# Side-chain swaps in a minibinder against a polyketide cyclase

The target was a polyketide cyclase from Bacillaceae.

Target sequence: MWNYEHVIFTTSSPTSIWNLYQDISRWSKWDDEIIEAHLEGPFTTGSIGTLTVLNQKPSTFTLKGVKENRSFTNVMLIDELNIQISFYHYINNADSQTKITHGVSISGPHAKEIGDQIGPLLTKNIPHSMDRLVKLAGETE

Starting binder sequence: MSKEELLEAFLRGAVVKELGPELAKASPSKLPYIDALIKFVVQNAVSADASPEDLPKIAKSLVNLAEKLLKEEEDDDDD

Computed backbone of the complex, before any changes:
């Protein structure tokens, strides 16, 4: 298994962050690698969506661990490699601030080695996207 | 040729150059996996806009992983 995680703190409320998570059409406004995203059905566990990132073909994901104002994960299967990539997102209270965690887990055969090779490429924009997320949340509060 | 196609040709060429004999004797099930691995690495390098300076490192890491996969004995049947 391969893992990566980045954490920031903000004065924005959990609800403000959650509203940006659950409105999948706005993901491209805070994550500038995302060209477009679509979800079939409600923002709930089990819903299937598609995500198009810059210079890639659209990819399918499934939502898991959706808990209003607390978490969601979008899971991608790379069938040809028999691996799973999970992009997890947590919102927690931390004293008078909101703690936001974005992370990536890669599991399956050779996940550690594959992650060591592509993980830096896959995750290099995460800190920047989180800063934009918080900035956008402050503008819409 | 697109940037993706050129990068794939470069990375696949590195794998074939370094591991041609191992690929030739590999079990049939390993070849599709290695093909998928090459394409997956290409996709991530394109998405991250990898620089020409990074390509030799990416190629070396890919060759090392492909070699490890090819050396996984199924056994000889046991072995």
């Amino acid at each position: 298994m391969w893992n990566y995680e980045h954490v920031i703190f903000t004065t924005s409320s959990p609800t403000s962050i959650w509203n940006l998570y659950q409105d999948i059409s706005r993901w491209s406004k805070w994550d500038d690698e995302i060209i477009e995203a679509h979800l079939e059905g409600p923002f709930t566990t089990g819903s299937i969506g598609t995500l198009t990132v810059l210079n890639q073909k659209p990819s399918t994901f499934t939502l898991k661990g959706v808990k209003e104002n607390r978490s969601f994960t979008n899971v991608m299967l790379i069938d040809e490699l028999n691996i799973q990539i999970s992009f997890y997102h947590y919102i927690n209270n931390a004293d008078s601030q909101t703690k936001i965690t974005h992370g990536v887990s890669i599991s399956g055969p050779h996940a550690k080695e594959i992650g060591d090779q592509i993980g830096p490429l896959l995750t290099k924009n995460i800190p920047h996207s989180m800063d934009r997320l918080v900035k956008l949340a402050g503008e819409t509060e | 040729m697109s940037k993706e196609e050129l990068l794939e040709a470069f990375l696949r060429g590195a794998v074939v150059k370094e591991l041609g004999p191992e690929l030739a004797k590999a079990s049939p099930s390993k070849l599709p996996y290695i093909d998928a691995l090459i394409k997956f690495v290409v996709q991530n390098a394109v998405s991250a806009d990898a620089s020409p300076e990074d390509l030799p490192k990416i190629a070396k890491s890919l060759v090392n992983l492909a070699e490890k996969l090819l050396k996984e004995e199924e056994d000889d049947d046991d072995d």

Nothing was tested at the bench, so all structures and effects on binding here are model predictions.

## Serine 47 to aspartate

Ser47, in the binder's second helix, hydrogen-bonded to target Gln56. The aspartate variant was predicted to be a much weaker binder than the starting design. It could not be placed reliably on the target, perhaps because the new negative charge was repelled by nearby target Glu33.

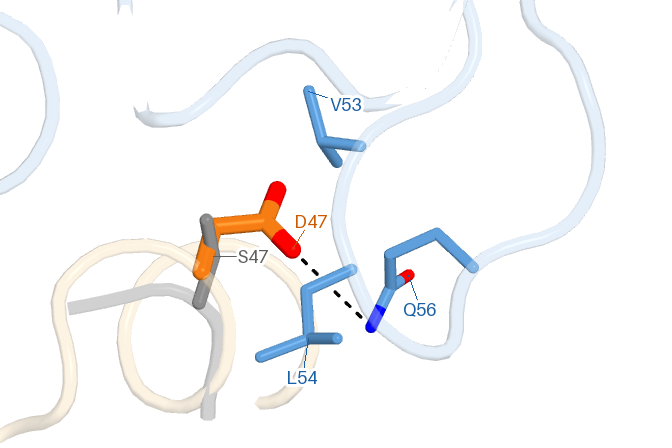
Serine 47 to aspartate near target Val53, Leu54 and Gln56, with the old side chain gray, the new one orange and target residues blue. Throughout, dashed lines are the polar contacts of just the one model drawn; the discussion ignores those that don't recur across predictions.

## Valine 41 to serine

Binder Val41, also in the second helix, rested against target Gln117 and Ile118. The swap to serine gave what was probably a worse binder. The modelled complex became uncertain; a small hydroxyl side chain likely made a poor cover for the nonpolar Ile118.

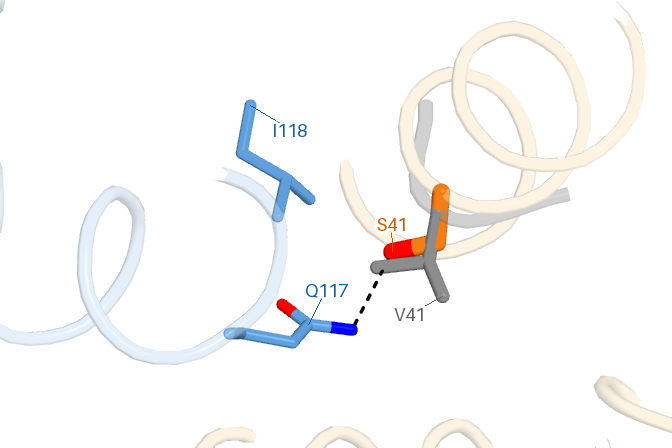
Valine 41 to serine near target Gln117 and Ile118.

## Alanine 36 to glutamine

Binder Ala36 sat against target Glu80 and Leu81. In the glutamine variant, predicted recognition of the target was poorer. No dependable binding geometry emerged, possibly because the helix lay too close to the target here for a long side chain.

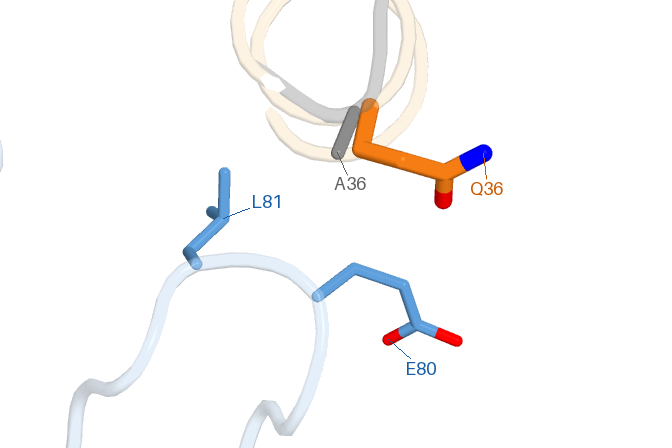
Alanine 36 to glutamine near target Glu80 and Leu81.

## Tyrosine 33 to asparagine, serine 61 to asparagine, leucine 62 to threonine

Binder Tyr33 lay against target Leu81 and His110 and hydrogen-bonded to the backbone of Leu81 and Pro109. Ser61 and Leu62, in the binder's third helix, only grazed target Gln117. Computed binding worsened greatly, and the binder's placement became unreliable. Losing the aromatic ring was a plausible cause, though the swaps were not separated.

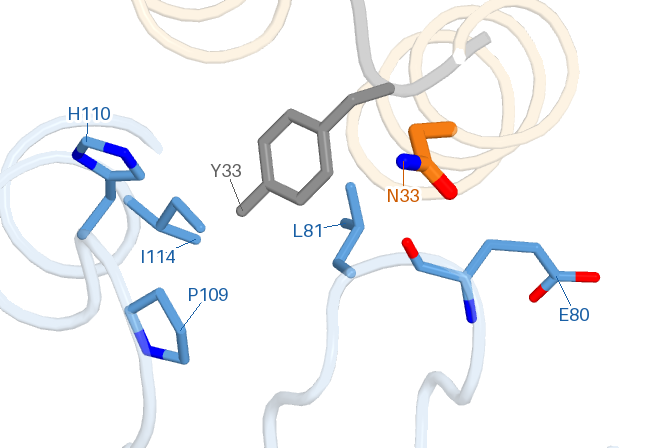
Tyrosine 33 to asparagine near target Leu81, Pro109 and His110.

## Alanine 36 to threonine, leucine 65 to methionine

Binder Ala36 touched target Glu80 and Leu81, while Leu65 leaned on target Glu113 and Ile114. Together the swaps were predicted to weaken binding severely, leaving no trustworthy complex. Branched threonine may have crowded its site, or flexible methionine may have fitted less snugly than leucine.

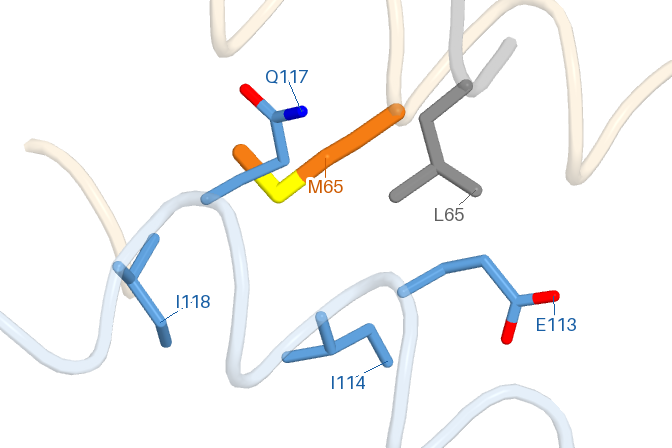
Leucine 65 to methionine near target Glu113 and Ile114.

## Valine 41 to alanine, serine 47 to histidine, leucine 62 to phenylalanine

Binder Val41 covered target Gln117 and Ile118, Ser47 bonded to target Gln56, and Leu62 brushed target Gln117. With these swaps, the binder was expected to bind far less avidly. Its position on the target was unresolved. Trimming Val41 may have uncovered Ile118, but either new ring could also have interfered.

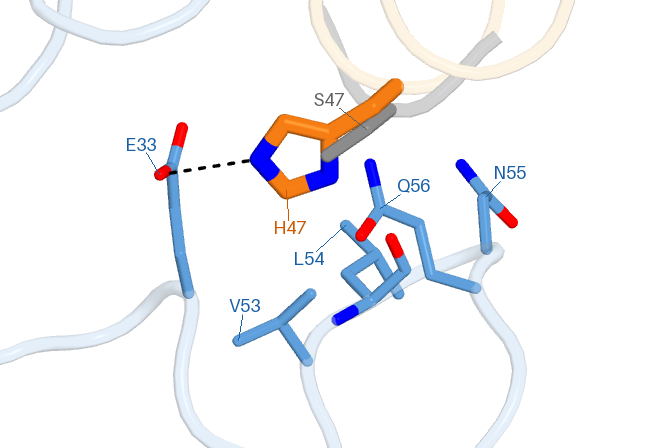
Serine 47 to histidine near target Glu33, Val53 and Gln56.

## Serine 47 to alanine

This swap removed the binder hydroxyl that bonded to target Gln56. The variant was predicted to be about as effective a binder as the current lead, still the starting design, and was not kept. Ala47 only skimmed target Glu33, Val53 and Gln56. The hydrogen bond thus seemed dispensable, suggesting that aspartate had suffered from what it added.

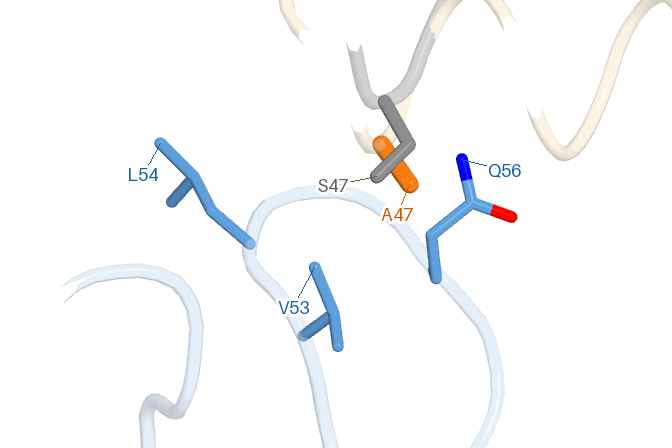
Serine 47 to alanine near target Val53, Leu54 and Gln56.

## Glutamine 43 to alanine, asparagine 44 to serine

Binder Gln43 made a backbone hydrogen bond with target Gln56, and Asn44 pressed against target Ile118 and Leu121. The variant was probably a better binder and became the current lead.

Ala43 kept the backbone bond, and Ser44 kept Leu121 but released Ile118. Binder Phe40 traded target Ile83 and Ile114 for Leu122, and binder Ile58 gained target Leu121. However, binder Ala48 lost its backbone bond with target Lys124, and binder Glu72 approached the like-charged target Glu113. The smaller side chains may jointly have let the helix settle differently.

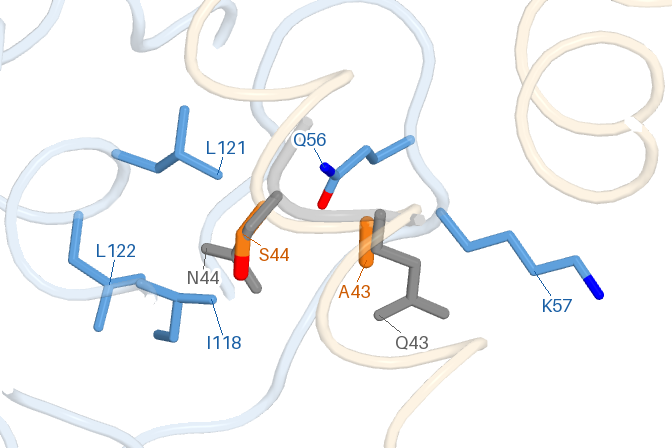
Glutamine 43 to alanine and asparagine 44 to serine near target Gln56, Ile118 and Leu121.

## Serine 44 to alanine, aspartate 54 to tryptophan

Binder Ser44 touched target Leu121, and Asp54, in the third helix, formed a salt bridge with target Lys124. Modelled recognition of the target was poorer in this variant. Ala44 retained its contact, whereas Trp54 hardly reached the lysine, making the lost charge pair the likelier explanation.

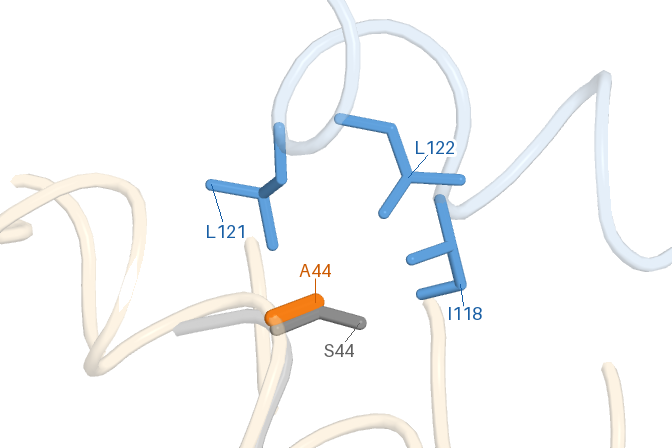
Serine 44 to alanine near target Ile118, Leu121 and Leu122.

## Leucine 37 to methionine

Binder Leu37 made only glancing contact with target Leu81 and Ile114. Predicted binding worsened sharply. Met37 still grazed Leu81, while binder Phe40 returned from target Leu122 to Ile83 and Ile114, and binder Ile58 left target Leu121. The methionine's own contacts explained little, but it may have undone the seating gained earlier.

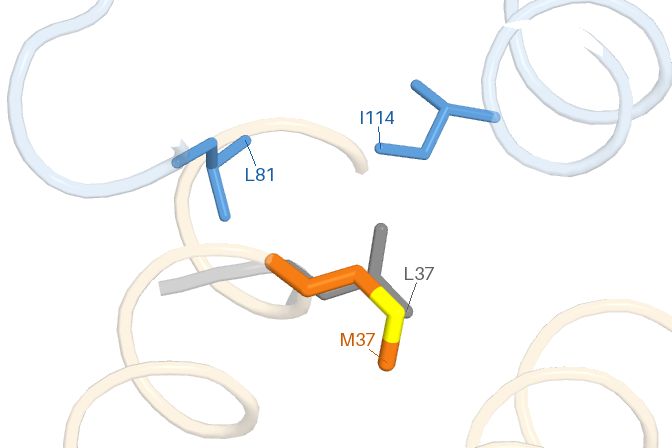
Leucine 37 to methionine near target Leu81 and Ile114.

## Aspartate 54 to glutamate

Binder Asp54 paired with the positive charge of target Lys124. Lengthening it to glutamate was predicted to strengthen binding, and this variant became the current lead. The salt bridge persisted, and binder Glu72 no longer sat close to target Glu113. The extra reach may have preserved one charge pair while easing repulsion at the other.

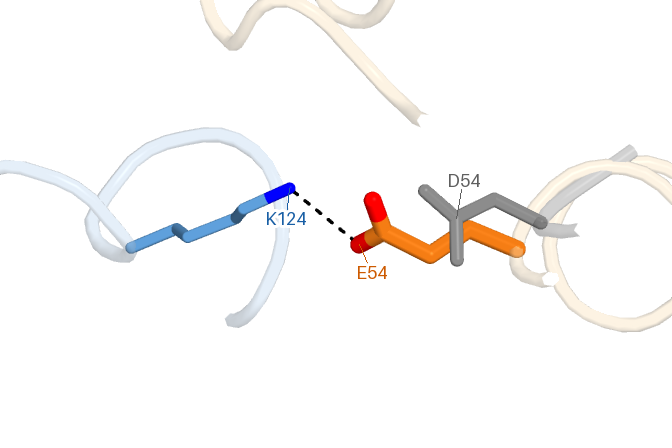
Aspartate 54 to glutamate near target Lys124.

## Leucine 7 to glycine, serine 47 to lysine

Leu7, in the binder's first helix, had no lasting target contact, and binder Ser47 now hydrogen-bonded to target Glu33. With both swaps, the binder was expected to bind less avidly.

Lys47 formed a salt bridge with Glu33 and lay against target Val53. Binder Phe40 regained target Ile114, but hydrogen bonds from binder Ser61 to target Gln117 and binder Glu72 to target His110 disappeared. Gly7 remained away from the target and may have loosened the fold, since glycine tends to destabilize helices.

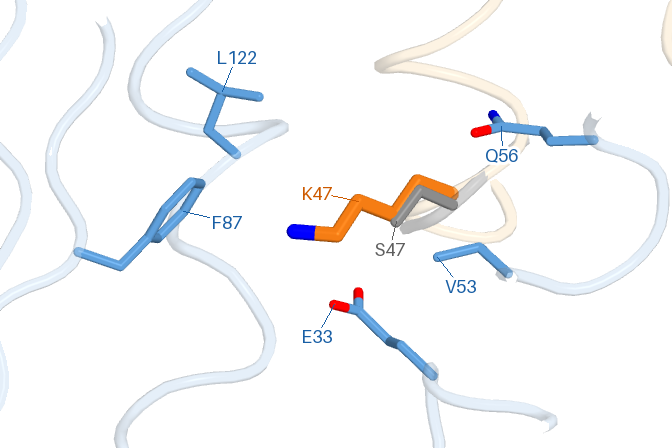
Serine 47 to lysine near target Glu33 and Val53.

## Phenylalanine 10 to tyrosine, phenylalanine 40 to leucine, serine 47 to lysine

Binder Phe10 made no persistent target contact, Phe40 nestled among target Ile78, Leu81, Ile85 and Leu122, and Ser47 bonded to target Glu33. This variant was a stronger predicted binder and took over as the current lead.

Tyr10 stayed off the interface, and Leu40 met target Leu81 and Ile118. Lys47 again engaged target Glu33 and Val53, adding a hydrogen bond to the backbone of target Leu122. Binder Val41, Ser44 and Ala48 regained target Gln117, Ile118 and Lys124, respectively, although binder Tyr33 lost its bond to target Leu81 and binder Ser61 left Gln117. The smaller leucine may have let the helix sit closer while lysine anchored it, but no swap could be credited alone.

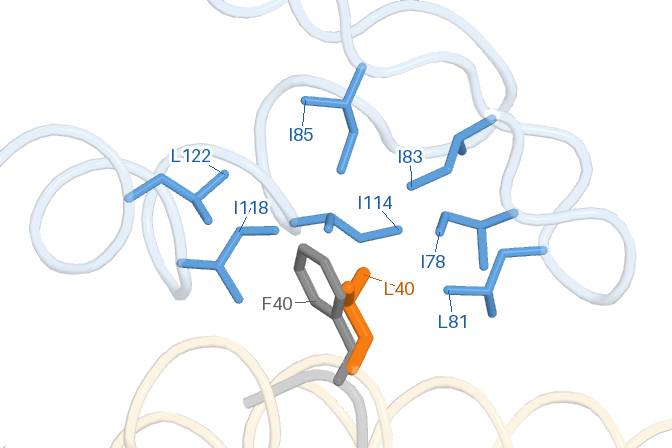
Phenylalanine 40 to leucine near target Ile78, Leu81, Ile85, Ile118 and Leu122.

## Lysine 3 to methionine

Lys3, in the binder's first helix, brushed target Asn55. The swap was probably neutral for binding and was not kept. Met3 made no lasting contact, consistent with a peripheral position that contributed little.

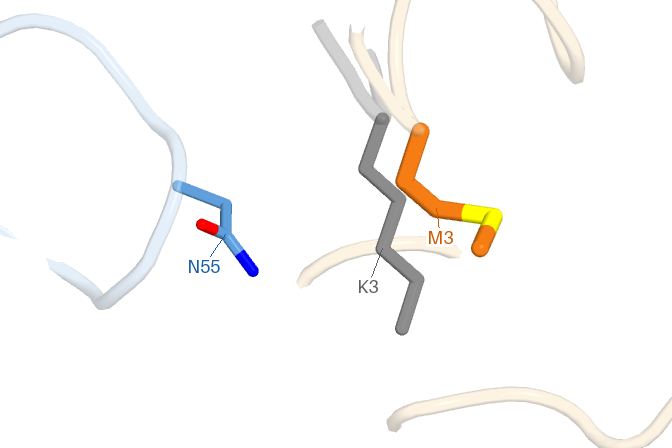
Lysine 3 to methionine near target Asn55.

## Glutamate 4 to methionine, leucine 62 to isoleucine, leucine 65 to valine

Binder Glu4 skimmed target Asn55 and Gln56, Leu62 had a backbone hydrogen bond with target Gln117, and Leu65 rested on target Glu113 and Ile114. Predicted recognition was much poorer in this variant.

Met4 settled against Gln56, but Ile62 and Val65 kept only faint contacts, and binder Glu72 lost its bond to target His110. Both residues branch close to the backbone and suit helices less than leucine, so the third helix may have lost its fit.

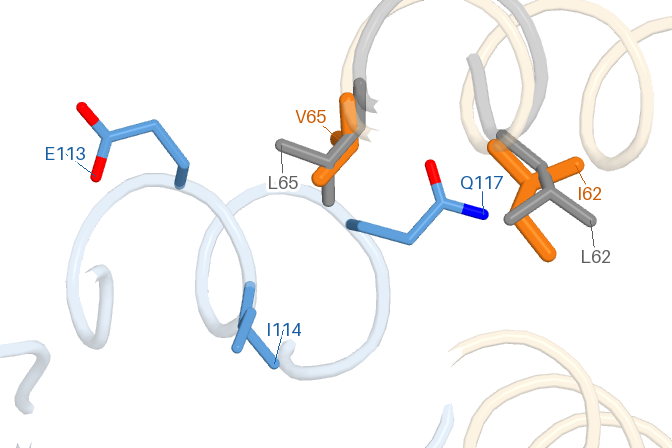
Leucine 62 to isoleucine and leucine 65 to valine near target Glu113, Ile114 and Gln117.

## Glutamate 4 to isoleucine, alanine 36 to glutamate, lysine 68 to arginine

Binder Glu4 grazed target Asn55 and Gln56, Ala36 abutted target Glu80 and Leu81, and Lys68 formed a salt bridge with target Glu113. Computed binding worsened substantially. Ile4 remained peripheral, Glu36 additionally reached target Ile78, and Arg68 lost the salt bridge. That loss, or an acid wedged beside Glu80, could have been responsible.

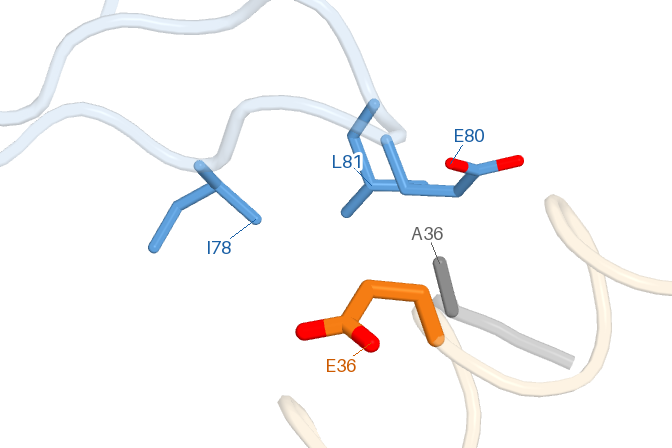
Alanine 36 to glutamate near target Ile78, Glu80 and Leu81.

## Alanine 36 to glycine, valine 46 to arginine, aspartate 49 to threonine

Binder Ala36 met target Glu80 and Leu81, Val46 lay on target Asn55 and Gln56, and Asp49, in a loop, just reached target Lys124. The swaps were predicted to weaken binding greatly.

Arg46 kept the valine's partners, but Gly36 scarcely touched its own. Thr49 drifted from Lys124, and binder Ala48 lost its backbone bond there. Losing both a well-fitted methyl group and an acid near the lysine may have loosened the interface.

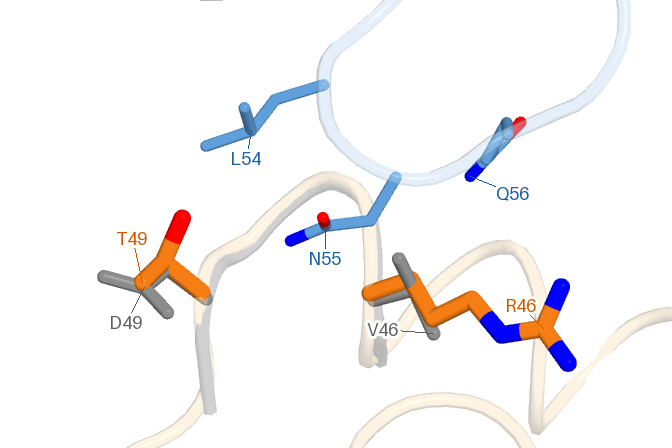
Valine 46 to arginine and aspartate 49 to threonine near target Leu54, Asn55 and Gln56.

## The resulting design

The best design carried phenylalanine 10 to tyrosine, phenylalanine 40 to leucine, glutamine 43 to alanine, asparagine 44 to serine, serine 47 to lysine and aspartate 54 to glutamate. It was predicted to bind far better than the start, with a confidently modelled interface.

Final binder sequence: MSKEELLEAYLRGAVVKELGPELAKASPSKLPYIDALIKLVVASAVKADASPEELPKIAKSLVNLAEKLLKEEEDDDDD

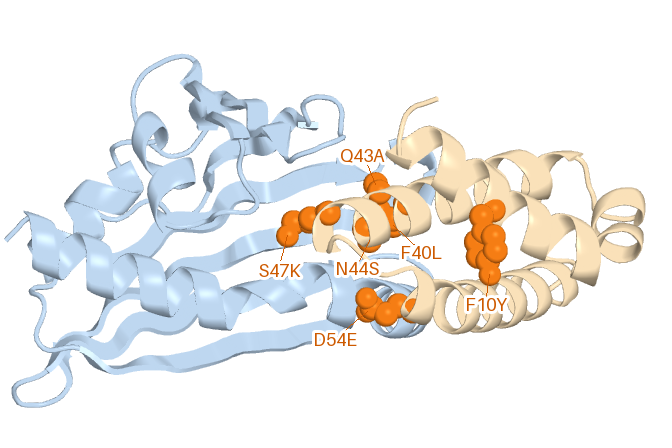
The whole final complex, with the target pale blue, the binder pale orange and side chains that differ from the start as orange spheres.

## What this target wants

The predictions favored a compact, largely nonpolar face on the binder's second helix: Tyr33, Ala36, Leu40 and Val41 covering target Leu81 and Ile118, with small residues at 43 and 44, and Ser44 and Ala48 against target Leu121. Leucine was preferred at binder position 37 despite its slight contact. On the third helix, Ile58, Leu65 and Leu69 met target Leu121, Ile114 and His110, respectively.

Around this core, the favored charges were complementary: binder Lys47 with target Glu33, binder Glu54 with target Lys124, and binder Lys68 with target Glu113.

The predictions argued against aspartate at binder position 47, serine at 41, methionine at 37 and glutamine at 36. More tentatively, since these swaps came in groups, they discouraged other replacements of Ala36, glycine within helices, removing the acid at 54, and replacing Tyr33, Leu62, Leu65 or Lys68.